# Editing a nanobody against the chloroplast ATP synthase epsilon chain

A glutamate on a helix, ringed by hydrogen bond donors from a nanobody, was the most distinctive residue of this binding site. It belonged to the target, the epsilon chain of chloroplast ATP synthase.

Target sequence: MSFQVRIIAPNGIIWDSEAEEIILSTNTGKIGVLTNHTSLLTGLDIGTIRIRALNNQWNTLALMSGFAVIKDNVATIIVSEAENGANIKSEEAQTQLEEAKSYFNTAKGTKNEVEANLAVKRAETRLKASQNL

Starting nanobody sequence: QVQLVESGGGLVQAGGSLRLSCAASGRTDSIYYMAWFRQAPGKEREFVAAVAKSGNTYYADSVKGRFTISRDNAKNTVFLQMNSLKPEDTAVYYCAAQRNINNPGNPSNYDYWGQGTQVTVSS

The predicted pose of the binder on its target:
């Protein structure tokens, strides 16, 4: 049994394929979605989506803020940014994470702290996706 | 708030070199990444290279080893040294700047853009 998964960002459709399972990072925690899941509208935090394809292979994408609608065996994910982890160079993602962490250490206790923390979360997410984790 | 002005574009033979410059003016103290993107007719704008305030550099695979990005933080200027130019490098090259520390290869993360400078590589 499968359902359609569509991931849409401002630059187009990033993913459009059938899946047996997805794991979403919602504002309230991770949820697993299988076929025939009840209707759901949820906010998505900065995090990964893991998608189990029909060949039992997992794919991981980095998602920034957005929302997901699950209805009638279709998961529609609309986000501000999405990247397939296969297209992310792990070494570059690691370097970007270290830059974000360094900036966050100087931003603690300042007006920039919230944005600096978000930069770390985005970089961690991209690295995790690049590692298919 | 921030203005970016490119210079150095032009016509060059394949195998030749060009150096692009981009000067930033205005409220430049918050700029973290400066980058070059390019757009050929009928194609999407694509990432070329970026340099962080820290000095770390990032390159598209298509230009790695041929292009060098560098940055003068005191003058708020970024340079792109383009060597071993190919006809497929023909495009309008745009300078861009990002205040945040977001993915430097994603054009949606850039707050400020220059007007572009044409680079044409003849065979």
């Amino acid at each position: 049994m499968s359902f359609q998964v569509r991931i849409i960002a401002p630059n187009g459709i990033i993913w459009d394929s059938e899946a047996e399972e997805i794991i979403l990072s919602t504002n309230t925690g991770k949820i697993g979605v299988l076929t025939n899941h009840t209707s759901l509208l949820t906010g998505l935090d900065i995090g990964t989506i893991r998608i189990r394809a029909l060949n039992n292979q997992w794919n991981t994408l980095a998602l920034m803020s957005g929302f997901a609608v699950i209805k009638d065996n279709v998961a529609t994910i609309i986000v501000s940014e999405a990247e397939n982890g296969a297209n992310i160079k792990s070494e570059e993602a690691q370097t970007q994470l270290e830059e974000a962490k360094s900036y966050f250490n100087t931003a603690k206790g300042t007006k920039n702290e919230v944005e600096a923390n978000l930069a770390v979360k985005r970089a961690e997410t991209r690295l995790k996706a690049s590692q298919n984790l | 708030q921030v203005q970016l002005v490119e210079s150095g574009g032009g016509l060059v033979q394949a195998g030749g070199s060009l150096r692009l410059s981009c000067a930033a003016s205005g409220r430049t103290d918050s700029i973290y990444y400066m980058a070059w993107f390019r757009q050929a007719p009928g194609k999407e704008r694509e990432f070329v290279a970026a340099v962080a305030k820290s000095g770390n550099t990032y390159y598209a695979d298509s230009v790695k080893g041929r292009f060098t990005i560098s940055r003068d933080n005191a003058k708020n200027t970024v340079f792109l040294q383009m060597n071993s130019l190919k006809p497929e490098d023909t495009a309008v090259y745009y300078c861009a700047a990002q205040r945040n520390i977001n993915n430097p290869g994603n054009p949606s993360n850039y707050d400020y853009w220059g007007q572009g400078t044409q680079v044409t590589v003849s065979s």

All structures and binding effects described here came from computational prediction, not laboratory measurement. Residues are numbered sequentially along each chain, without an antibody numbering scheme.

That glutamate, target Glu99, initially accepted hydrogen bonds from binder Tyr32 and Tyr33 in the CDR1 loop and Asn56 and Tyr58 in CDR2. The binder's CDR3 reached along the target's helices to the strand residues Glu81 and Glu83. Each step tested an edit on the incumbent, the best design so far, and only improvements were carried forward.

## Step 1: p.Tyr33Ala

Binder Tyr33, hydrogen bonded to target Glu99, was cut back to alanine. Introduced into the incumbent, the edit produced a predicted loss in binding. The variant could not be placed reliably on the target, possibly because alanine had no hydroxyl to offer the carboxylate.

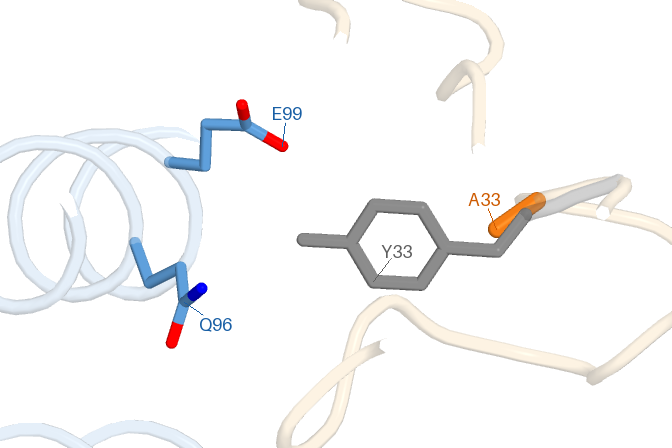
The p.Tyr33Ala variant is overlaid on the earlier pose, with the old side chain gray, the new one orange, and target Gln96 and Glu99 blue. Throughout, dashed lines are the polar contacts of just the one model drawn; a bond that most other predictions lack is treated as absent in the text.

## Step 2: p.Asn56Thr

In CDR2, Asn56 rested against target Thr95 and hydrogen bonded to Glu99. It was threonine that was evaluated here, and the result was a looser predicted binder than the incumbent. No dependable arrangement emerged. Threonine, though polar, may have been too short to reach the glutamate.

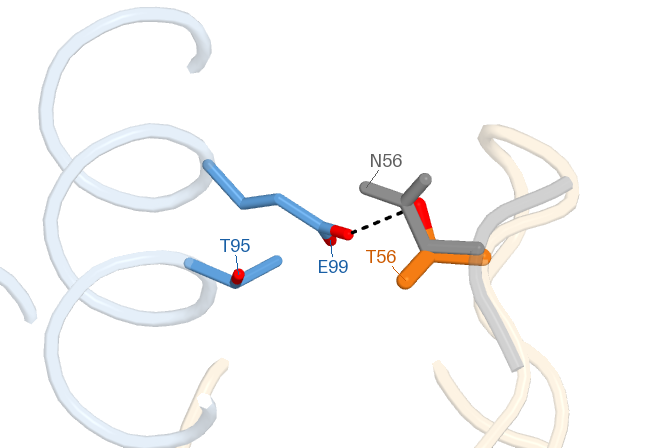
The edit p.Asn56Thr is shown with target Thr95 and Glu99.

## Step 3: p.Asn100Thr

Asn100 in CDR3 lay against target Glu115. With threonine in its place, the binder was expected to outbind the incumbent, and the edit was kept. Thr100 had no persistent target partner, so the contacts did not explain the gain.

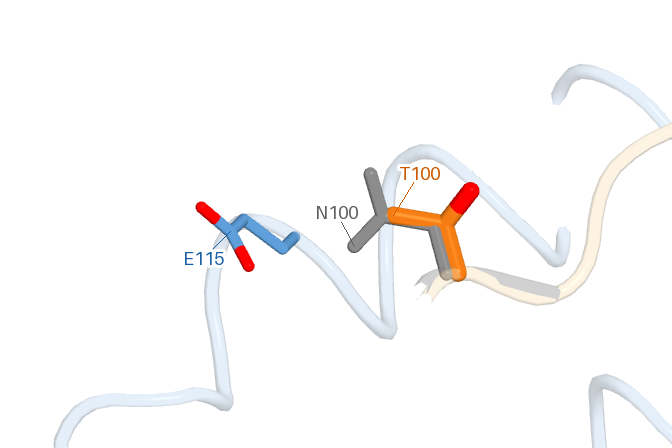
The edit p.Asn100Thr appears beside target Glu115.

## Step 4: p.Asn106Asp

CDR3's Asn106 touched and hydrogen bonded to target Glu81. Assuming the binder acquired aspartate here, the complex was predicted to be far less stable. No trustworthy pose was found. Swapping an amide donor for a negative charge probably turned attraction to Glu81 into repulsion.

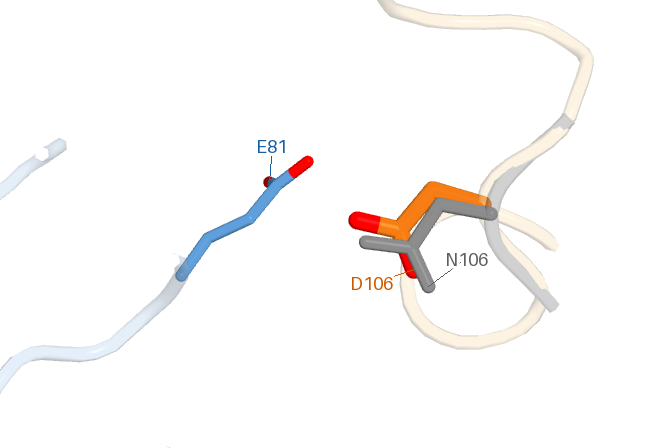
The p.Asn106Asp variant is overlaid on the earlier pose near target Glu81.

## Step 5: p.Gly105Arg

Gly105 in CDR3 had no lasting target contact. In the computational screen, arginine here was predicted to strengthen binding, and it joined the incumbent. Arg105 formed a salt bridge with target Glu92, while binder Lys64 no longer sat near the like charge of target Lys89. Either electrostatic change could have helped.

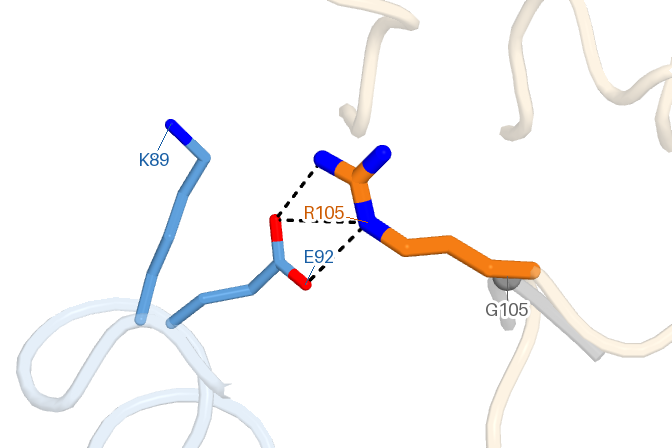
The edit p.Gly105Arg is shown with target Lys89 and Glu92.

## Step 6: p.Ile101Gln

CDR3's Ile101 nestled against target Ala100 and Tyr103, its backbone hydrogen bonding to Arg122. Placed in the incumbent, glutamine produced a loss in computed binding. The nanobody adopted a different pose, with Gln101 touching and hydrogen bonding to target Ile14 and Asn84. A polar amide apparently suited the original hydrophobic patch poorly.

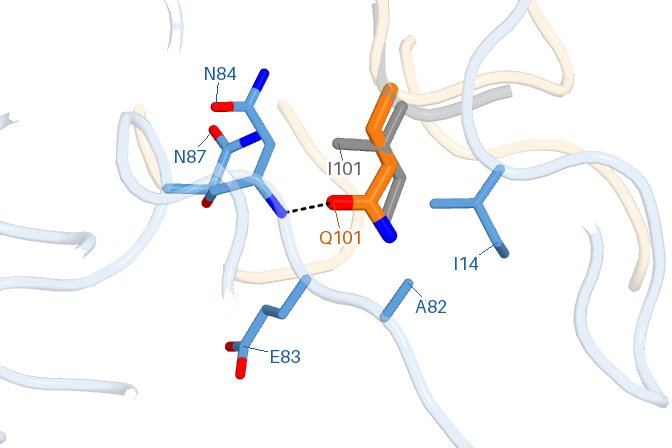
For p.Ile101Gln, the old binder is overlaid on the new pose near target Ile14 and Asn84.

## Step 7: p.Asn106Phe

Binder Asn106 still hydrogen bonded to target Glu81. This time it was phenylalanine that was evaluated, and the variant was modelled as about as tight a binder as the incumbent. Its ring lay against target Glu81 and Glu83, perhaps making up for the lost bond. The incumbent kept asparagine.

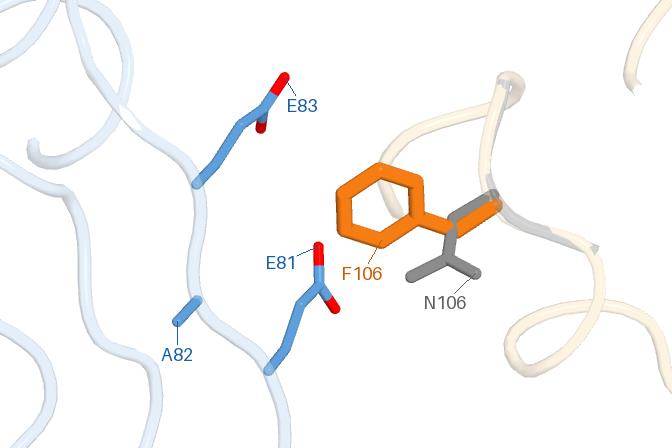
The edit p.Asn106Phe appears with target Glu81, Ala82 and Glu83.

## Step 8: p.Ser54Ala

Ser54 in CDR2 only grazed target Glu99. With alanine included, the binder was expected to track the incumbent closely, and the edit was left behind. Ala54 made no stable contact, while binder Tyr33 settled against Glu99. The serine hydroxyl seemed to contribute little.

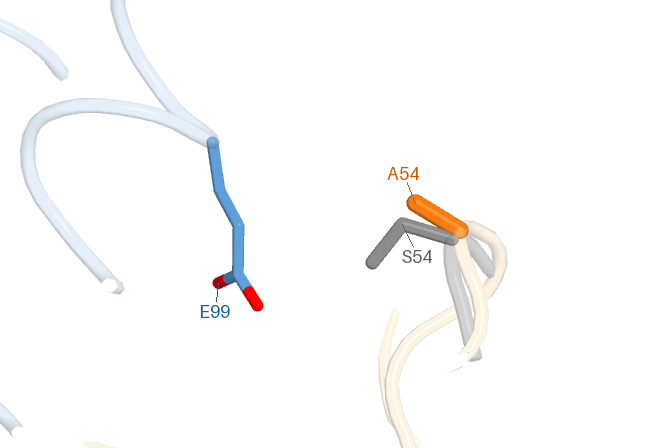
The edit p.Ser54Ala is shown near target Glu99.

## Step 9: p.Tyr32Thr

In the incumbent, CDR1's Tyr32 leaned on target Glu99. Once the binder acquired threonine here, the modelled complex was more stable, and the edit was adopted.

Thr32 itself had no consistent partner. However, binder Tyr33 and the Ile101 backbone gained hydrogen bonds to target Gln96, and binder Thr100 met target Glu115. Binder Tyr58 and Asn102 lost their packing against target Gln96 and Arg122, respectively. Removing the bulky ring may have let the loops settle more favorably.

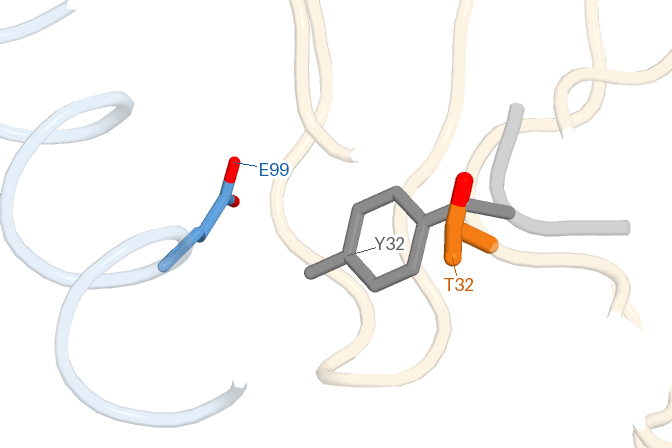
The edit p.Tyr32Thr appears beside target Glu99.

## Step 10: p.Asn103Ser

CDR3's Asn103 hydrogen bonded to target Glu83 and lay against Arg126. In the screen, serine was predicted to weaken binding. Ser103 merely brushed target Gln96 and Arg126, and the recently gained hydrogen bonds to Gln96 disappeared. Serine was probably too short to reach Glu83, and new bonds from binder Thr100 to target Glu115 and Arg122 evidently did not compensate.

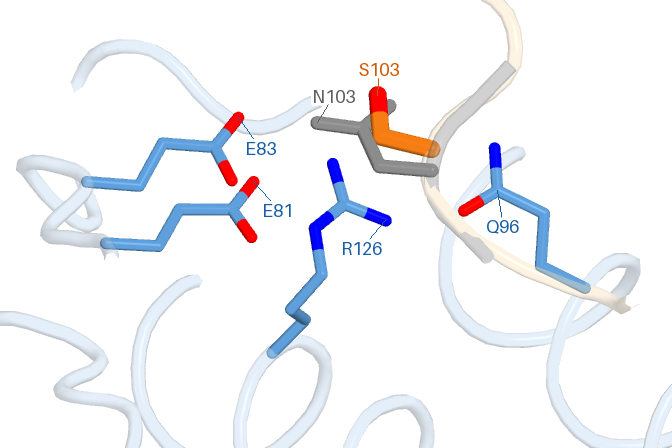
The edit p.Asn103Ser is shown with target Glu81, Glu83, Gln96 and Arg126.

## Step 11: p.Arg105Gly

Binder Arg105 formed a salt bridge with target Glu92 but also lay near the positive Lys89. Returned to the incumbent, glycine produced no net change in predicted binding, so arginine stayed. The bridge and the hydrogen bonds to target Gln96 vanished, while binder Tyr58 regained contact with Gln96. In this setting, repulsion from Lys89 may have offset arginine's benefit.

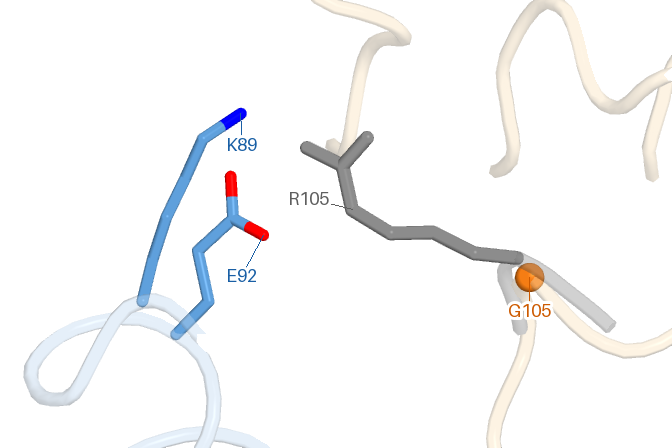
The edit p.Arg105Gly appears with target Lys89 and Glu92.

## Step 12: p.Asn109Tyr

Asn109 in CDR3 lacked a regular target partner. It was tyrosine that was tested, and the result was a tighter predicted binder, which became the incumbent. Tyr109 hydrogen bonded to target Glu81 and rested against both Glu81 and Arg122. Its longer side chain probably spanned a gap that asparagine could not.

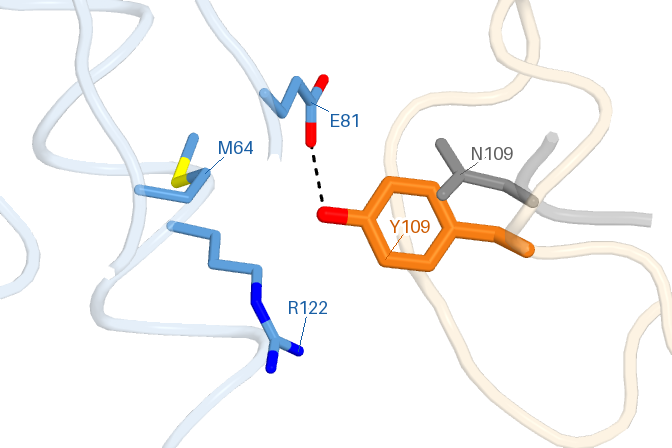
The edit p.Asn109Tyr is shown with target Met64, Glu81 and Arg122.

## Step 13: p.Arg105Phe

Binder Arg105 remained paired with target Glu92, close to Lys89. As long as it carried phenylalanine here, the binder was expected to fall far short of the incumbent. No credible pose emerged. Since glycine had been tolerated, the likelier problem was a rigid, nonpolar ring among charged residues, more than the missing salt bridge.

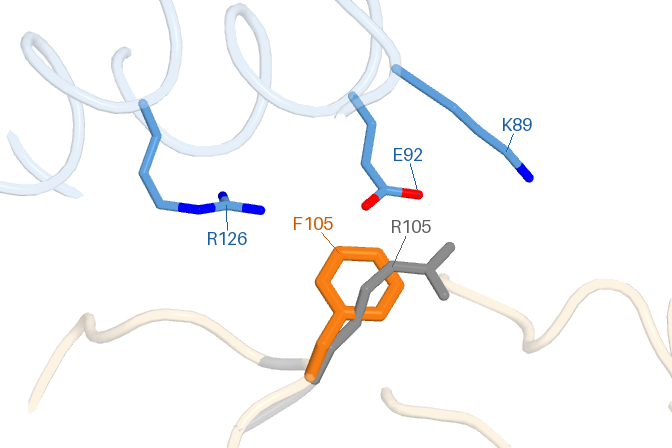
The p.Arg105Phe variant is overlaid on the earlier pose near target Lys89, Glu92 and Arg126.

## Step 14: p.Asn102Glu

CDR3's Asn102 touched target Ala119 and hydrogen bonded to Arg122. Assuming a change to glutamate, the complex was computed to be about as stable as before, and asparagine was retained. Glu102 kept the Ala119 contact and formed a salt bridge with Arg122, while binder Arg99 paired with target Glu115. Binder Tyr109 lost its contact with Arg122, which, along with the cost of stripping water from charges, may have cancelled the benefit.

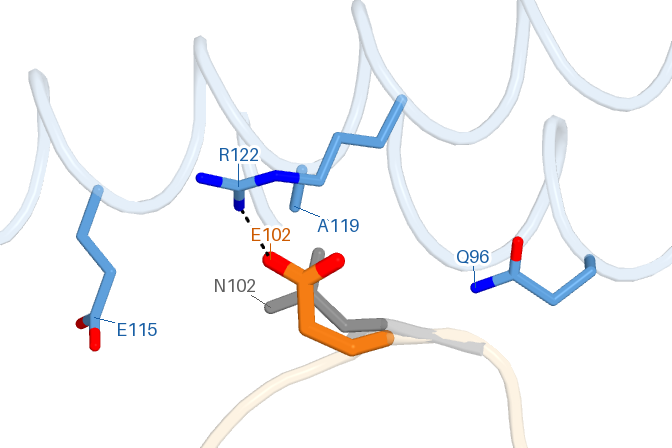
The edit p.Asn102Glu appears with target Glu115, Ala119 and Arg122.

## Step 15: p.Asn103Gly

Binder Asn103 now hydrogen bonded to target Glu81 and Glu83 while resting on Arg126. In the screen, glycine was predicted to weaken binding greatly. Gly103 held no contact, the hydrogen bonds to target Gln96 were lost, and binder Tyr109 parted from target Arg122, although binder Thr32 met target Tyr103. The asparagine probably helped hold the loop in place.

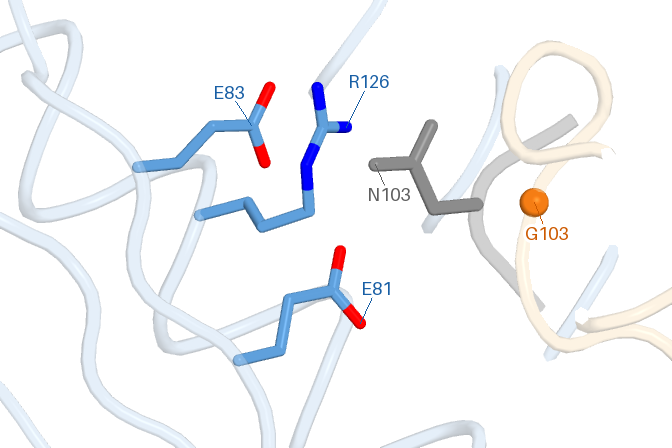
The edit p.Asn103Gly is shown with target Glu81, Glu83 and Arg126.

## Step 16: p.Asn106Asp

Binder Asn106, still bonded to target Glu81, was again changed to aspartate. Introduced into this later incumbent, the edit produced a large predicted loss in binding. Asp106 found no steady partner. Because uncharged phenylalanine had been tolerated, charge repulsion was a better explanation than the lost hydrogen bond alone.

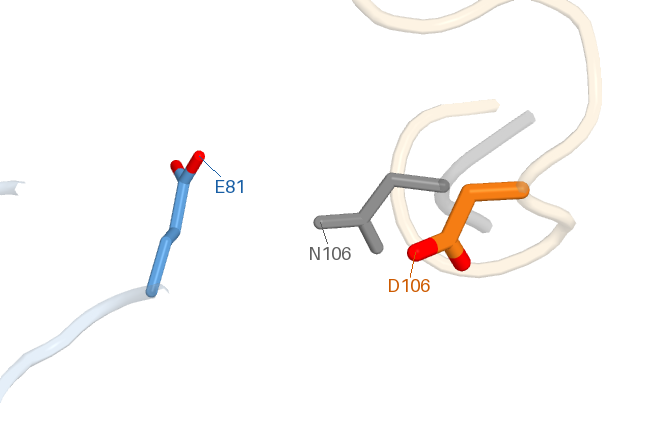
The edit p.Asn106Asp appears beside target Glu81.

## Step 17: p.Ile101Gln

Binder Ile101 now lay against target Glu99, Ala100 and Tyr103, with its backbone bonded to Gln96. It was glutamine that was evaluated again, and the predicted binding was far looser than the incumbent's. The variant could not be positioned with confidence, consistent with this patch preferring a hydrophobic side chain.

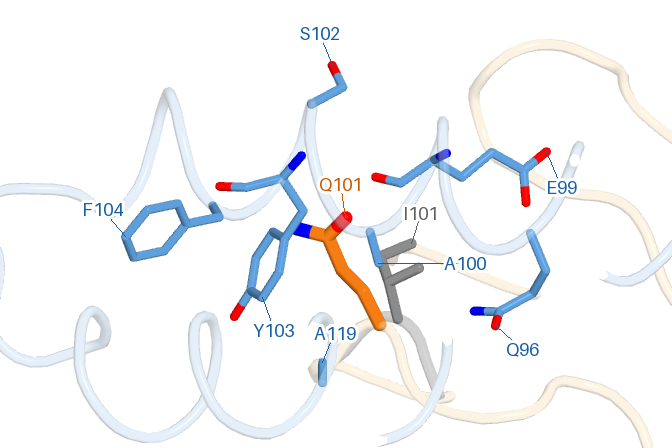
The p.Ile101Gln variant is overlaid on the earlier pose near target Gln96, Glu99, Ala100 and Tyr103.

## Step 18: p.Asn103Leu

Binder Asn103 linked target Glu81 and Glu83 beside Arg126. With leucine included, the binder was expected to underperform the incumbent by a wide margin. Leu103 still touched Arg126, but the bonds to the glutamates were gone, as were those from binder Tyr33 and Ile101 to target Gln96. Similar bulk apparently could not replace the amide.

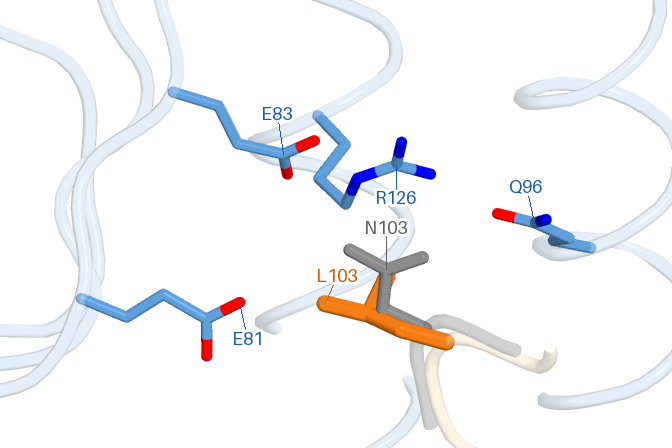
The edit p.Asn103Leu is shown with target Glu81, Glu83, Gln96 and Arg126.

## The final design: p.Tyr32Thr, p.Asn100Thr, p.Gly105Arg and p.Asn109Tyr

The best design was the incumbent from step 12. It was predicted to bind far better than the starting nanobody, and its interface was modelled with confidence.

Final sequence: QVQLVESGGGLVQAGGSLRLSCAASGRTDSITYMAWFRQAPGKEREFVAAVAKSGNTYYADSVKGRFTISRDNAKNTVFLQMNSLKPEDTAVYYCAAQRTINNPRNPSYYDYWGQGTQVTVSS

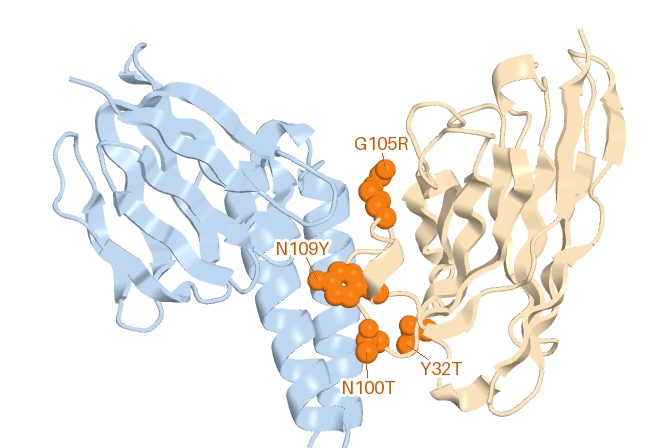
The final complex is shown with the target pale blue, the binder pale orange, and side chains that differ from the start as orange spheres.

## What the predictions favored

Above all, the predictions favored hydrogen bond donors facing the target's glutamates. Binder Tyr33, Asn56 and Tyr58 surrounded target Glu99. Binder Asn103, Asn106 and Tyr109 engaged target Glu81, with Asn103 also reaching Glu83. Hydrophobic Ile101 on the binder complemented these polar groups by covering target Ala100 and Tyr103.

Threonine was preferred at binder positions 32 and 100, possibly for indirect reasons. Arginine at 105 suited target Glu92, although its advantage over glycine depended on the surrounding design. Binder position 102 accepted asparagine or glutamate opposite target Arg122, 54 tolerated alanine, and 106 tolerated phenylalanine.

The binder changes to avoid, by these predictions, were shortening the donors at 33 or 56, putting polar glutamine at 101, giving up the amide at 103, placing phenylalanine at 105, and setting a negative charge at 106 beside the target's acidic strand.